The starting design is an antibody Fv modelled against a helix of a DUF7793 domain-containing protein from Brumimicrobium, with loops from both VH and VL gathered around that helix. Structures and binding outcomes alike come from computation here, and none has been measured.

Target sequence: MKVIVKKSLGYADVTIYDNDIFHTHVLSAKPLTLEQAKEITNFRMTNMKGRKALMLSTGEDRYIIPTQEALDYIQSTNRAATVKGDAFVIKSLSQRLFIKTVNNLRKMQTPVSFFASNQKAIDWLLRIKS

Starting design: VH: EVQLQESGPSLVKPSQTLSLTCSVTGDSVTSGAWSWIRKFPGNKLEYMGYIFDDGDIFYHPSLKSRISITRDTSKNQHYLQLSSVTTEDTATYYCANAVKQYWGEGTLVTVSA VL: DIVLTQSPATLSVTPGDSVSLSCRASQSISFMLHWYQQKSHESPRLLIKYASTLQSGIPSRFSGSGSGTDFTLSINSVETEDFGMYFCQQLYSDPLTFGGGTKLEIK

Predicted complex (target, then binder):
């Protein structure tokens, strides 16, 4: 897949690919804030011009719970209308156990899945594209 | 009501393979993360490994060459196999759901000639 | 492997006493620690998840605190049913590991 556009936001790097994958690579060890979630969304909406995104989220091995305001935003109907699905890459199995136990993404209005590798996440996203 | 029941031999000879079954009722074996934990004489606990709903598995590094955790969704069971056992594998073995925190009653396995 | 050291090894108390059990990690594990109770001839029971969250169905006399390397399980006014073993478990990294346990016994 080929890069269309990319941007460094400091706390994350975002990339849009020609297959509608929107890749967020998280760099910060701090909870994602509402302001940051909106910044990512503004970049995505501006550059994807009405196309629904296949969201790929990667980062370090540790899952960091977003702020409650950011979680509410990510789980919103308005966001869901612009997204086909969310794939999260968490390589650590103990961290995947943590995510399942805290269950703070239970109100997501899009398909959500967790993977140990980027390739498995990409394969899943491309299956739900159709 | 969710119930977990371990079953298998209570006595295994050294060098043999220990095989245990965890039977699950009231929930699906594909729900959460299913694990095997053992308690040695002297009250030491060891987290042997676990299998996720998508089939990904963690094995404790010290057991990696000898352990297998599998499941059968049609029977709603998951399994532990531990090969080449020694007397140091004598323990009470528990199956559990690591997410929902259901535990079986445990089964004592003695490895003795 | 992350080592969890529990102290004291044995704690002798009279029903009605309030007690604190310690778990210390060999490295920072953030809040990624569970507390379990195990009575004789029973399976472990989760009391506290992720350092401080009380598990559903567990009496409010149990509480957990701490983060990083130092964690505490507190029992306010011990009841006769509380005697038994207590274990901490870290969920920060694989392999998941347990502490050596604290025995809470009647004085």
């Amino acid at each position: 897949m080929k890069v269309i556009v990319k941007k460094s936001l400091g706390y994350a790097d975002v990339t849009i690919y020609d297959n509608d994958i929107f890749h967020t690579h998280v760099l910060s060890a701090k909870p994602l804030t509402l302001e940051q979630a909106k910044e990512i969304t503004n970049f995505r909406m501006t550059n994807m011009k009405g196309r629904k995104a296949l969201m790929l989220s990667t980062g370090e091995d540790r899952y960091i719970i977003p702020t409650q305001e950011a979680l509410d935003y990510i789980q919103s109907t308005n966001r869901a209308a612009t997204v086909k699905g969310d794939a999260f890459v968490i390589k650590s199995l103990s961290q995947r156990l943590f995510i399942k136990t805290v269950n703070n993404l239970r109100k997501m209005q899009t398909p959500v899945s967790f993977f140990a590798s980027n390739q498995k996440a990409i394969d899943w996203l491309l299956r739900i594209k159709s | 009501e969710v119930q977990l029941q371990e079953s298998g031999p209570s006595l295994v000879k050294p060098s043999q393979t220990l095989s245990l079954t965890c039977s699950v009722t009231g929930d699906s074996v594909t729900s959460g993360a299913w694990s095997w934990i053992r308690k040695f004489p002297g009250n030491k606990l060891e987290y042997m490994g676990y299998i996720f709903d998508d089939g990904d598995i963690f094995y404790h590094p010290s057991l990696k060459s000898r352990i297998s955790i599998t499941r059968d969704t049609s029977k709603n069971q998951h399994y532990l196999q531990l090969s080449s056992v020694t007397t140091e594998d004598t323990a009470t073995y528990y199956c559990a759901n690591a997410v929902k925190q259901y535990w079986g009653e445990g089964t004592l396995v003695t490895v003795s000639a | 492997d992350i080592v969890l050291t529990q102290s004291p090894a044995t704690l002798s108390v009279t029903p009605g006493d309030s007690v604190s059990l310690s778990c210390r990690a060999s490295q920072s594990i953030s809040f990624m620690l569970h507390w379990y109770q195990q009575k004789s001839h029973e399976s472990p029971r989760l009391l506290i998840k992720y350092a401080s969250t009380l598990q559903s169905g567990i009496p409010s006399r149990f509480s957990g605190s701490g983060s990083g390397t130092d964690f505490t399980l507190s029992i306010n006014s011990v009841e006769t049913e509380d005697f038994g073993m207590y274990f901490c478990q870290q969920l920060y990294s694989d392999p998941l590991t347990f502490g050596g346990g604290t025995k809470l016994e009647i004085k």

Numbering runs sequentially along each chain. Binder residues are marked VH or VL, and all others belong to the target.

The helix offers a greasy face, made of Leu93, Leu97 and Phe98, with the basic Arg96 and Lys100 alongside. In CDR-H2, VH Tyr50, Phe52 and Phe58 cover Leu93, while VH Asp53, Asp54 and Asp56 form salt bridges to the basic pair. From CDR-H3, VH Ala98 meets Leu97 and VH Val99 meets Lys100. VL Phe31, Met32 and Tyr50 surround Phe98, and CDR-L3 hydrogen-bonds to Ser94. Each candidate is built on the incumbent, the best design so far, and compared with it.

The first candidate combines VH Tyr50Met/Ala98Tyr with VL Phe31Tyr, and it ranks higher than the start. The pose shifts. VL Phe31 in CDR-L1 touched only Phe98, whereas the tyrosine keeps that contact, lies along Pro66, Thr67 and Gln68, and hydrogen-bonds to the Pro66 backbone. VH Met50 gives up a hydrogen bond to the Ser94 backbone but reaches Leu97 as well as Leu93, and VH Tyr98 sets a larger side chain against Leu97. Framework residue VH Tyr47 also arrives at Leu93. The new anchor at Pro66 is a plausible source of the gain, though the edits cannot be separated here. All three carry forward.

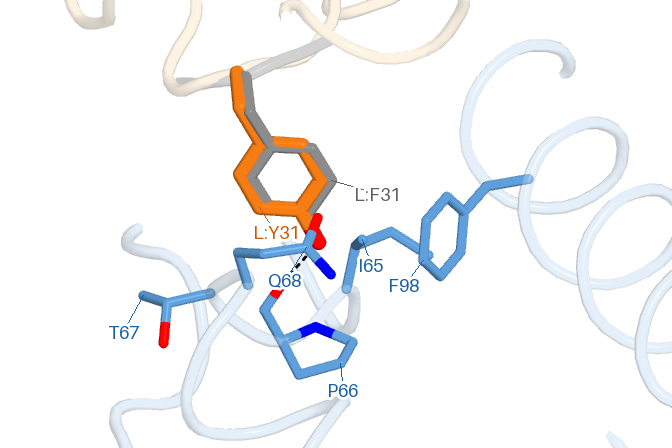
VL Phe31Tyr near Pro66, Thr67, Gln68 and Phe98, with the old binder laid onto the new pose, the old side chain in gray, the new one in orange and target residues in blue. Throughout, dashed lines are the polar contacts of just the one model drawn; the text follows the consensus of the predictions, so the two can differ.

VH Gln101Asn with VL Tyr31Phe/Ser93Glu ranks lower. VH position 101 has no lasting contact in either form, and VL position 93 only grazes Ser94. VL Phe31 still lies against Thr67, Gln68 and Phe98 and also meets Leu71, but without a hydroxyl it loses the bond to Pro66. That is the clearest change, although the other edits may share the cost.

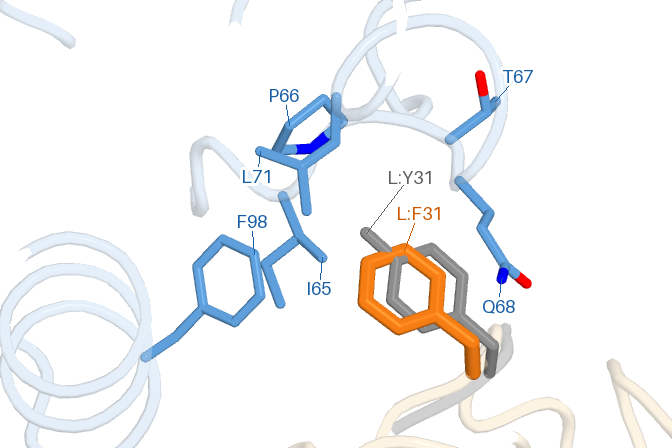
VL Tyr31Phe beside Pro66, Thr67, Gln68, Leu71 and Phe98.

On its own, VL Tyr31Ile is predicted to impair binding. The tyrosine spanned the gap from Phe98 to the Pro66 loop, while the shorter, branched isoleucine makes no stable contact. Neighbouring VL Met32 also loses Ile65. New polar contacts from VH Asp56 to Ala116 and Lys120 do not make up the difference. Hydrophobicity alone seems insufficient at a position that needs reach.

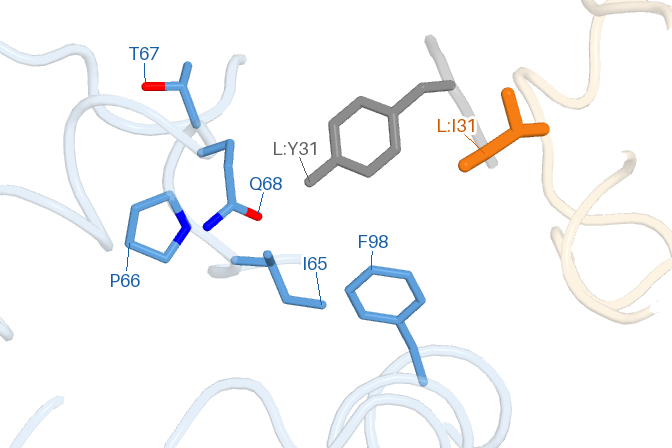
VL Tyr31Ile with Ile65, Pro66, Thr67, Gln68 and Phe98.

With VH Ser31Asp, the design ranks higher. Neither side chain at this CDR-H1 position holds a contact with the target, and the only change noted elsewhere is that VH Phe52 leaves Lys100. The contacts do not explain the gain, though extra negative charge might suit this basic target surface from a distance. VH Asp31 joins the incumbent.

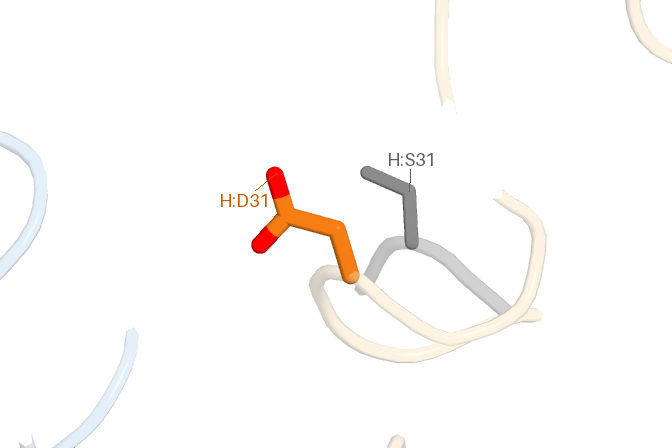
VH Ser31Asp, with no target residue close enough to be drawn.

VL Pro95Ser drops the design far down the ranking. Neither residue engages the target, and the design even gains a hydrogen bond from VL Asp94 to the Leu93 backbone. The cause may therefore lie inside the antibody. A proline here commonly sets the shape of CDR-L3, and serine could leave that loop less well organised.

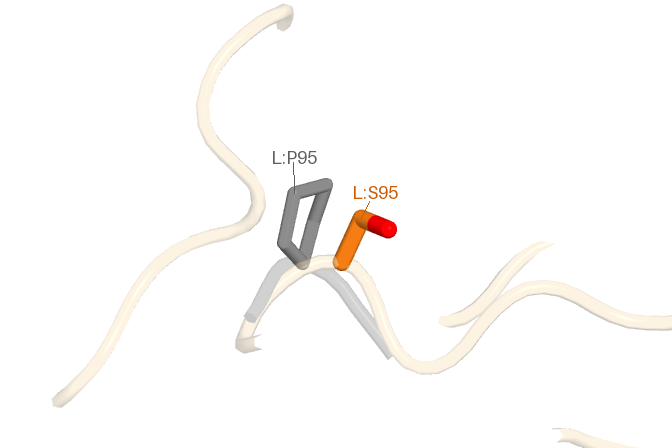
VL Pro95Ser, with no target residue within drawing range.

Next comes VH Phe58Asn, which ranks lower. In the incumbent, this CDR-H2 ring rests against Lys91, Leu93 and Arg96, whereas asparagine retains only Leu93. Lysine and arginine have long hydrocarbon stems beneath their charges, and a broad aromatic face probably covers them better than a small amide can.

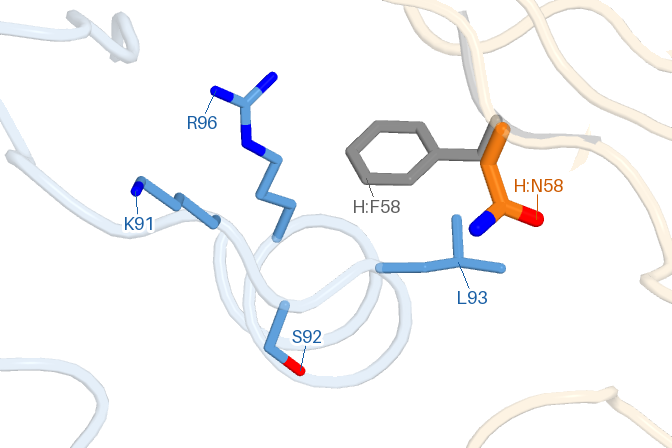
VH Phe58Asn among Lys91, Ser92, Leu93 and Arg96.

VH Met50Ala with VL Gln55His/Ser93Lys leaves the ranking about level. Alanine drops the methionine's contacts with Leu93 and Leu97. VL position 55 stays clear of the target, and VL Lys93 merely brushes Ser94, as the serine did. Meanwhile VL Asp94 gains hydrogen bonds to Leu93 and Ser94. Either these offset the lost packing or that packing is worth little. The incumbent stays.

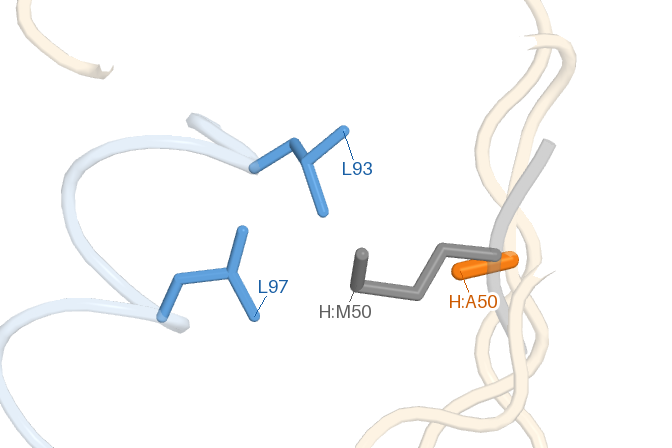
VH Met50Ala next to Leu93 and Leu97.

VL Leu91Met is predicted to impair binding. The CDR-L3 leucine sits against Leu97, and methionine keeps that contact while extending to Phe98. VL Asp94 gains backbone hydrogen bonds too, but VH Tyr47 comes away from Leu93. Touching more of the target does not help here, perhaps because the longer side chain disturbs the fit of the helix between the two chains.

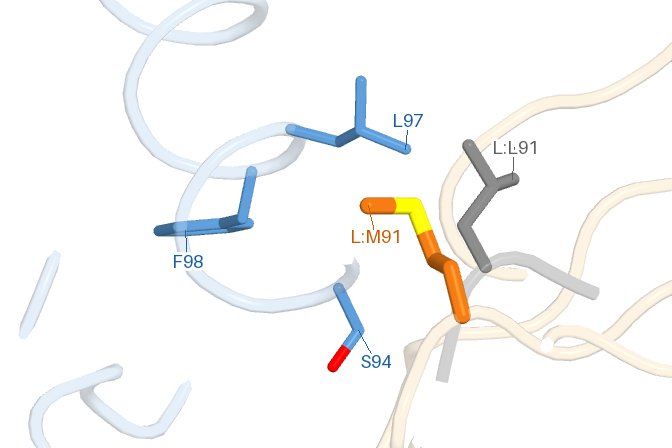
VL Leu91Met with Ser94, Leu97 and Phe98.

Restoring three starting residues, through VH Asp31Ser/Met50Tyr and VL Tyr31Phe, ranks far lower. The pose shifts, and VL Phe31 is left with Phe98 alone, having lost the stretch from Pro66 to Leu71. VH Tyr50 touches both Leu93 and Leu97, and VH Ser31 remains out of contact. Elsewhere, VH Tyr47 loses Leu93 and VH Phe58 loses Lys91 and Arg96. Only VH Tyr98 survives from the earlier gains, and by itself it evidently cannot sustain them.

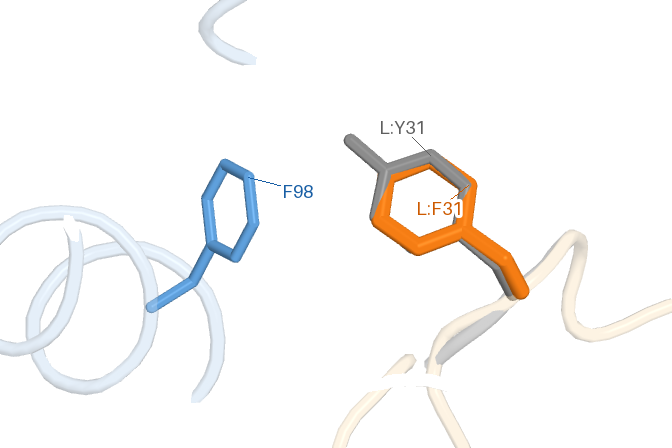
VL Tyr31Phe and Phe98, with the old binder laid onto the new pose.

A large fall in rank follows VL Tyr31Asp. Aspartate keeps none of the tyrosine's contacts. It is short, cannot donate a hydrogen bond to a backbone carbonyl, and brings a charge toward the nonpolar surroundings of Phe98. Together with the isoleucine result, this suggests that the site rewards a long aromatic side chain.

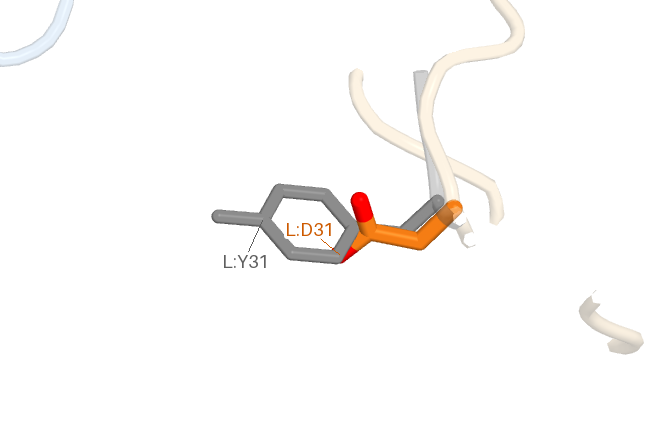
VL Tyr31Asp, with the old binder laid onto the new pose and no target residue near enough to show.

VL Leu91Phe also ranks far below the incumbent. The ring meets Phe98 in place of Leu97, and VH Tyr47 again loses Leu93, as it did with methionine. New contacts from VL Tyr50 to Leu105 and from VL Asp94 to the helix backbone do not rescue it. The space seems poorly shaped for a bulkier residue.

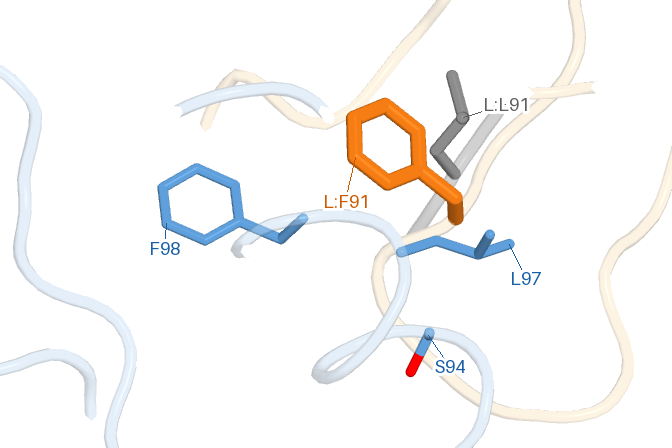
VL Leu91Phe with Ser94, Leu97 and Phe98.

Pairing VH Asp56Asn/Val99Ala with VL Leu91Phe is predicted to impair binding severely. VL Phe91 repeats its switch from Leu97 to Phe98. Neutral VH Asn56 gives up the salt bridge and scarcely reaches Arg96, while VH Ala99 loses Asn104 and only skims Lys100. Since the phenylalanine causes a large drop alone, the cost of the VH edits cannot be read from this candidate.

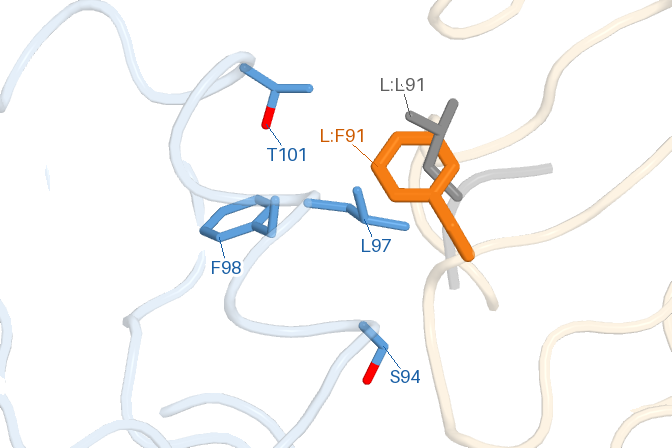
VL Leu91Phe near Ser94, Leu97, Phe98 and Thr101.

VL Lys49Leu is predicted to improve binding. This framework position, just before CDR-L2, touches Leu105 both before and after the edit. The partner is the same, but leucine offers it a wholly nonpolar surface and removes a positive charge facing a basic target. Either effect could account for the gain. VL Leu49 is carried forward.

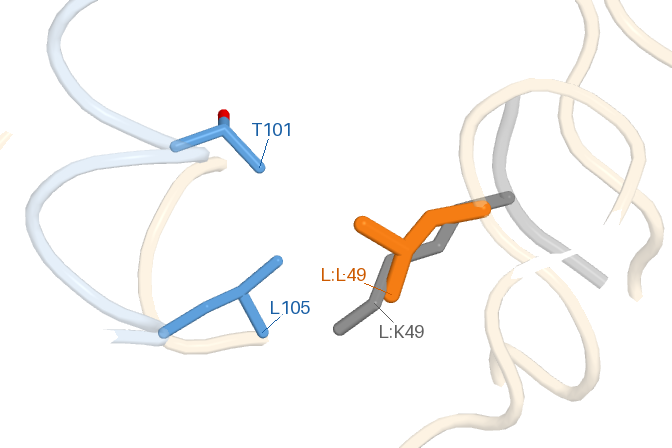
VL Lys49Leu beside Thr101 and Leu105.

The triple edit VL Leu49His/Leu91Val/Tyr92Val ranks lower. VL His49 still meets Leu105, though with a more polar side chain. VL Val91 loses Leu97 and the backbone hydrogen bond that the leucine now makes to Ser94. VL Val92 keeps its own backbone bond to Ser94 but no longer reaches Tyr63, and VL Ser93 loses its bond to Ser94. CDR-L3 appears to hold the helix more loosely, but no single edit can be blamed.

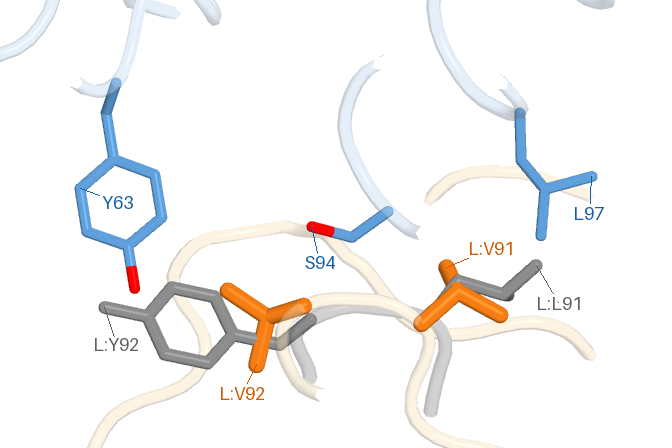
VL Leu91Val/Tyr92Val with Tyr63, Ser94 and Leu97.

Tried alone, VH Met50Ala makes no appreciable difference to the ranking. The methionine's contact with Leu97 disappears, VL Leu91 slips from Ser94 and Leu97, and VH Val99 leaves Asn104, while VL Tyr50 gains a hydrogen bond to the Phe98 backbone. With alanine now tolerated twice, methionine's own packing looks dispensable. The result also cautions against explaining the VL Leu91 edits by the Leu97 contact alone. The incumbent keeps VH Met50.

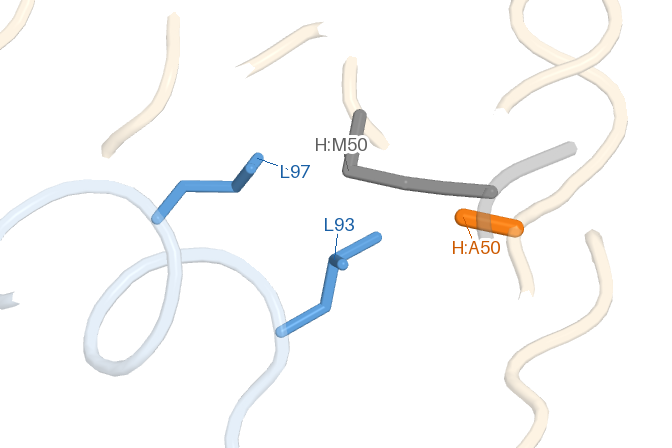
VH Met50Ala beside Leu93 and Leu97.

VH Asp56Ser ranks about even with the incumbent. The aspartate lay against Arg96 and formed a salt bridge with it, and serine substitutes a hydrogen bond to the same residue. VH Met50 also regains Leu93. With VH Asp54 available to pair with Arg96, a neutral polar partner may be enough here. The edit is not kept.

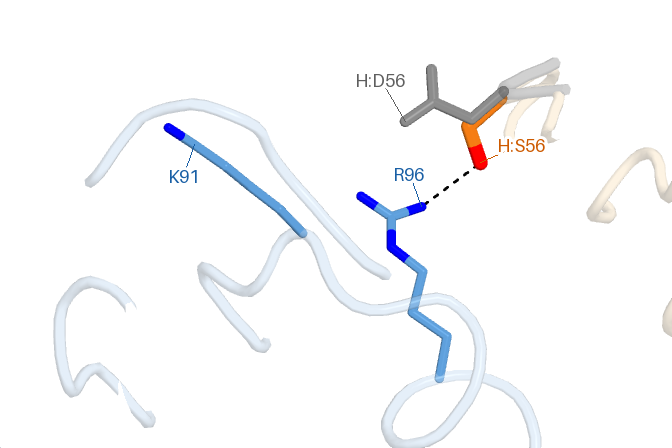
VH Asp56Ser with Lys91 and Arg96.

The best design overall carries VH Ser31Asp/Tyr50Met/Ala98Tyr and VL Phe31Tyr/Lys49Leu. It ranks far above the start, and its interface is predicted with confidence.

Final design: VH: EVQLQESGPSLVKPSQTLSLTCSVTGDSVTDGAWSWIRKFPGNKLEYMGMIFDDGDIFYHPSLKSRISITRDTSKNQHYLQLSSVTTEDTATYYCANYVKQYWGEGTLVTVSA VL: DIVLTQSPATLSVTPGDSVSLSCRASQSISYMLHWYQQKSHESPRLLILYASTLQSGIPSRFSGSGSGTDFTLSINSVETEDFGMYFCQQLYSDPLTFGGGTKLEIK

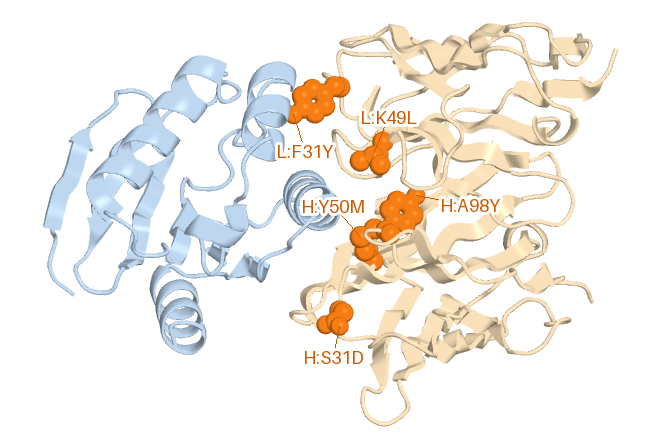
The whole final complex, with the target in pale blue, the binder in pale orange and side chains that differ from the start as orange spheres.

For this target, the predictions favor nonpolar cover along the helix from Leu93 to Leu105, with an anchor on the neighbouring loop. That anchor is tyrosine at VL 31, whose ring spans Phe98 and the Pro66 region and whose hydroxyl can bond to the backbone. Leucine is preferred at VL 91, beside Leu97, and at VL 49, against Leu105. VH 58 does better with an aromatic ring over Lys91, Leu93 and Arg96. VH Phe52 and Tyr98 add to the helix cover, and VH Asp53 and Asp54 pair with Lys100 and Arg96, although none of these four was tested alone. Away from direct contact, the predictions favor aspartate at VH 31 and proline at VL 95. There is latitude at VH 50, which accepts alanine, and at VH 56, which accepts serine. They disfavor short side chains at VL 31, longer or bulkier ones at VL 91, a small amide at VH 58 and a lysine facing Leu105.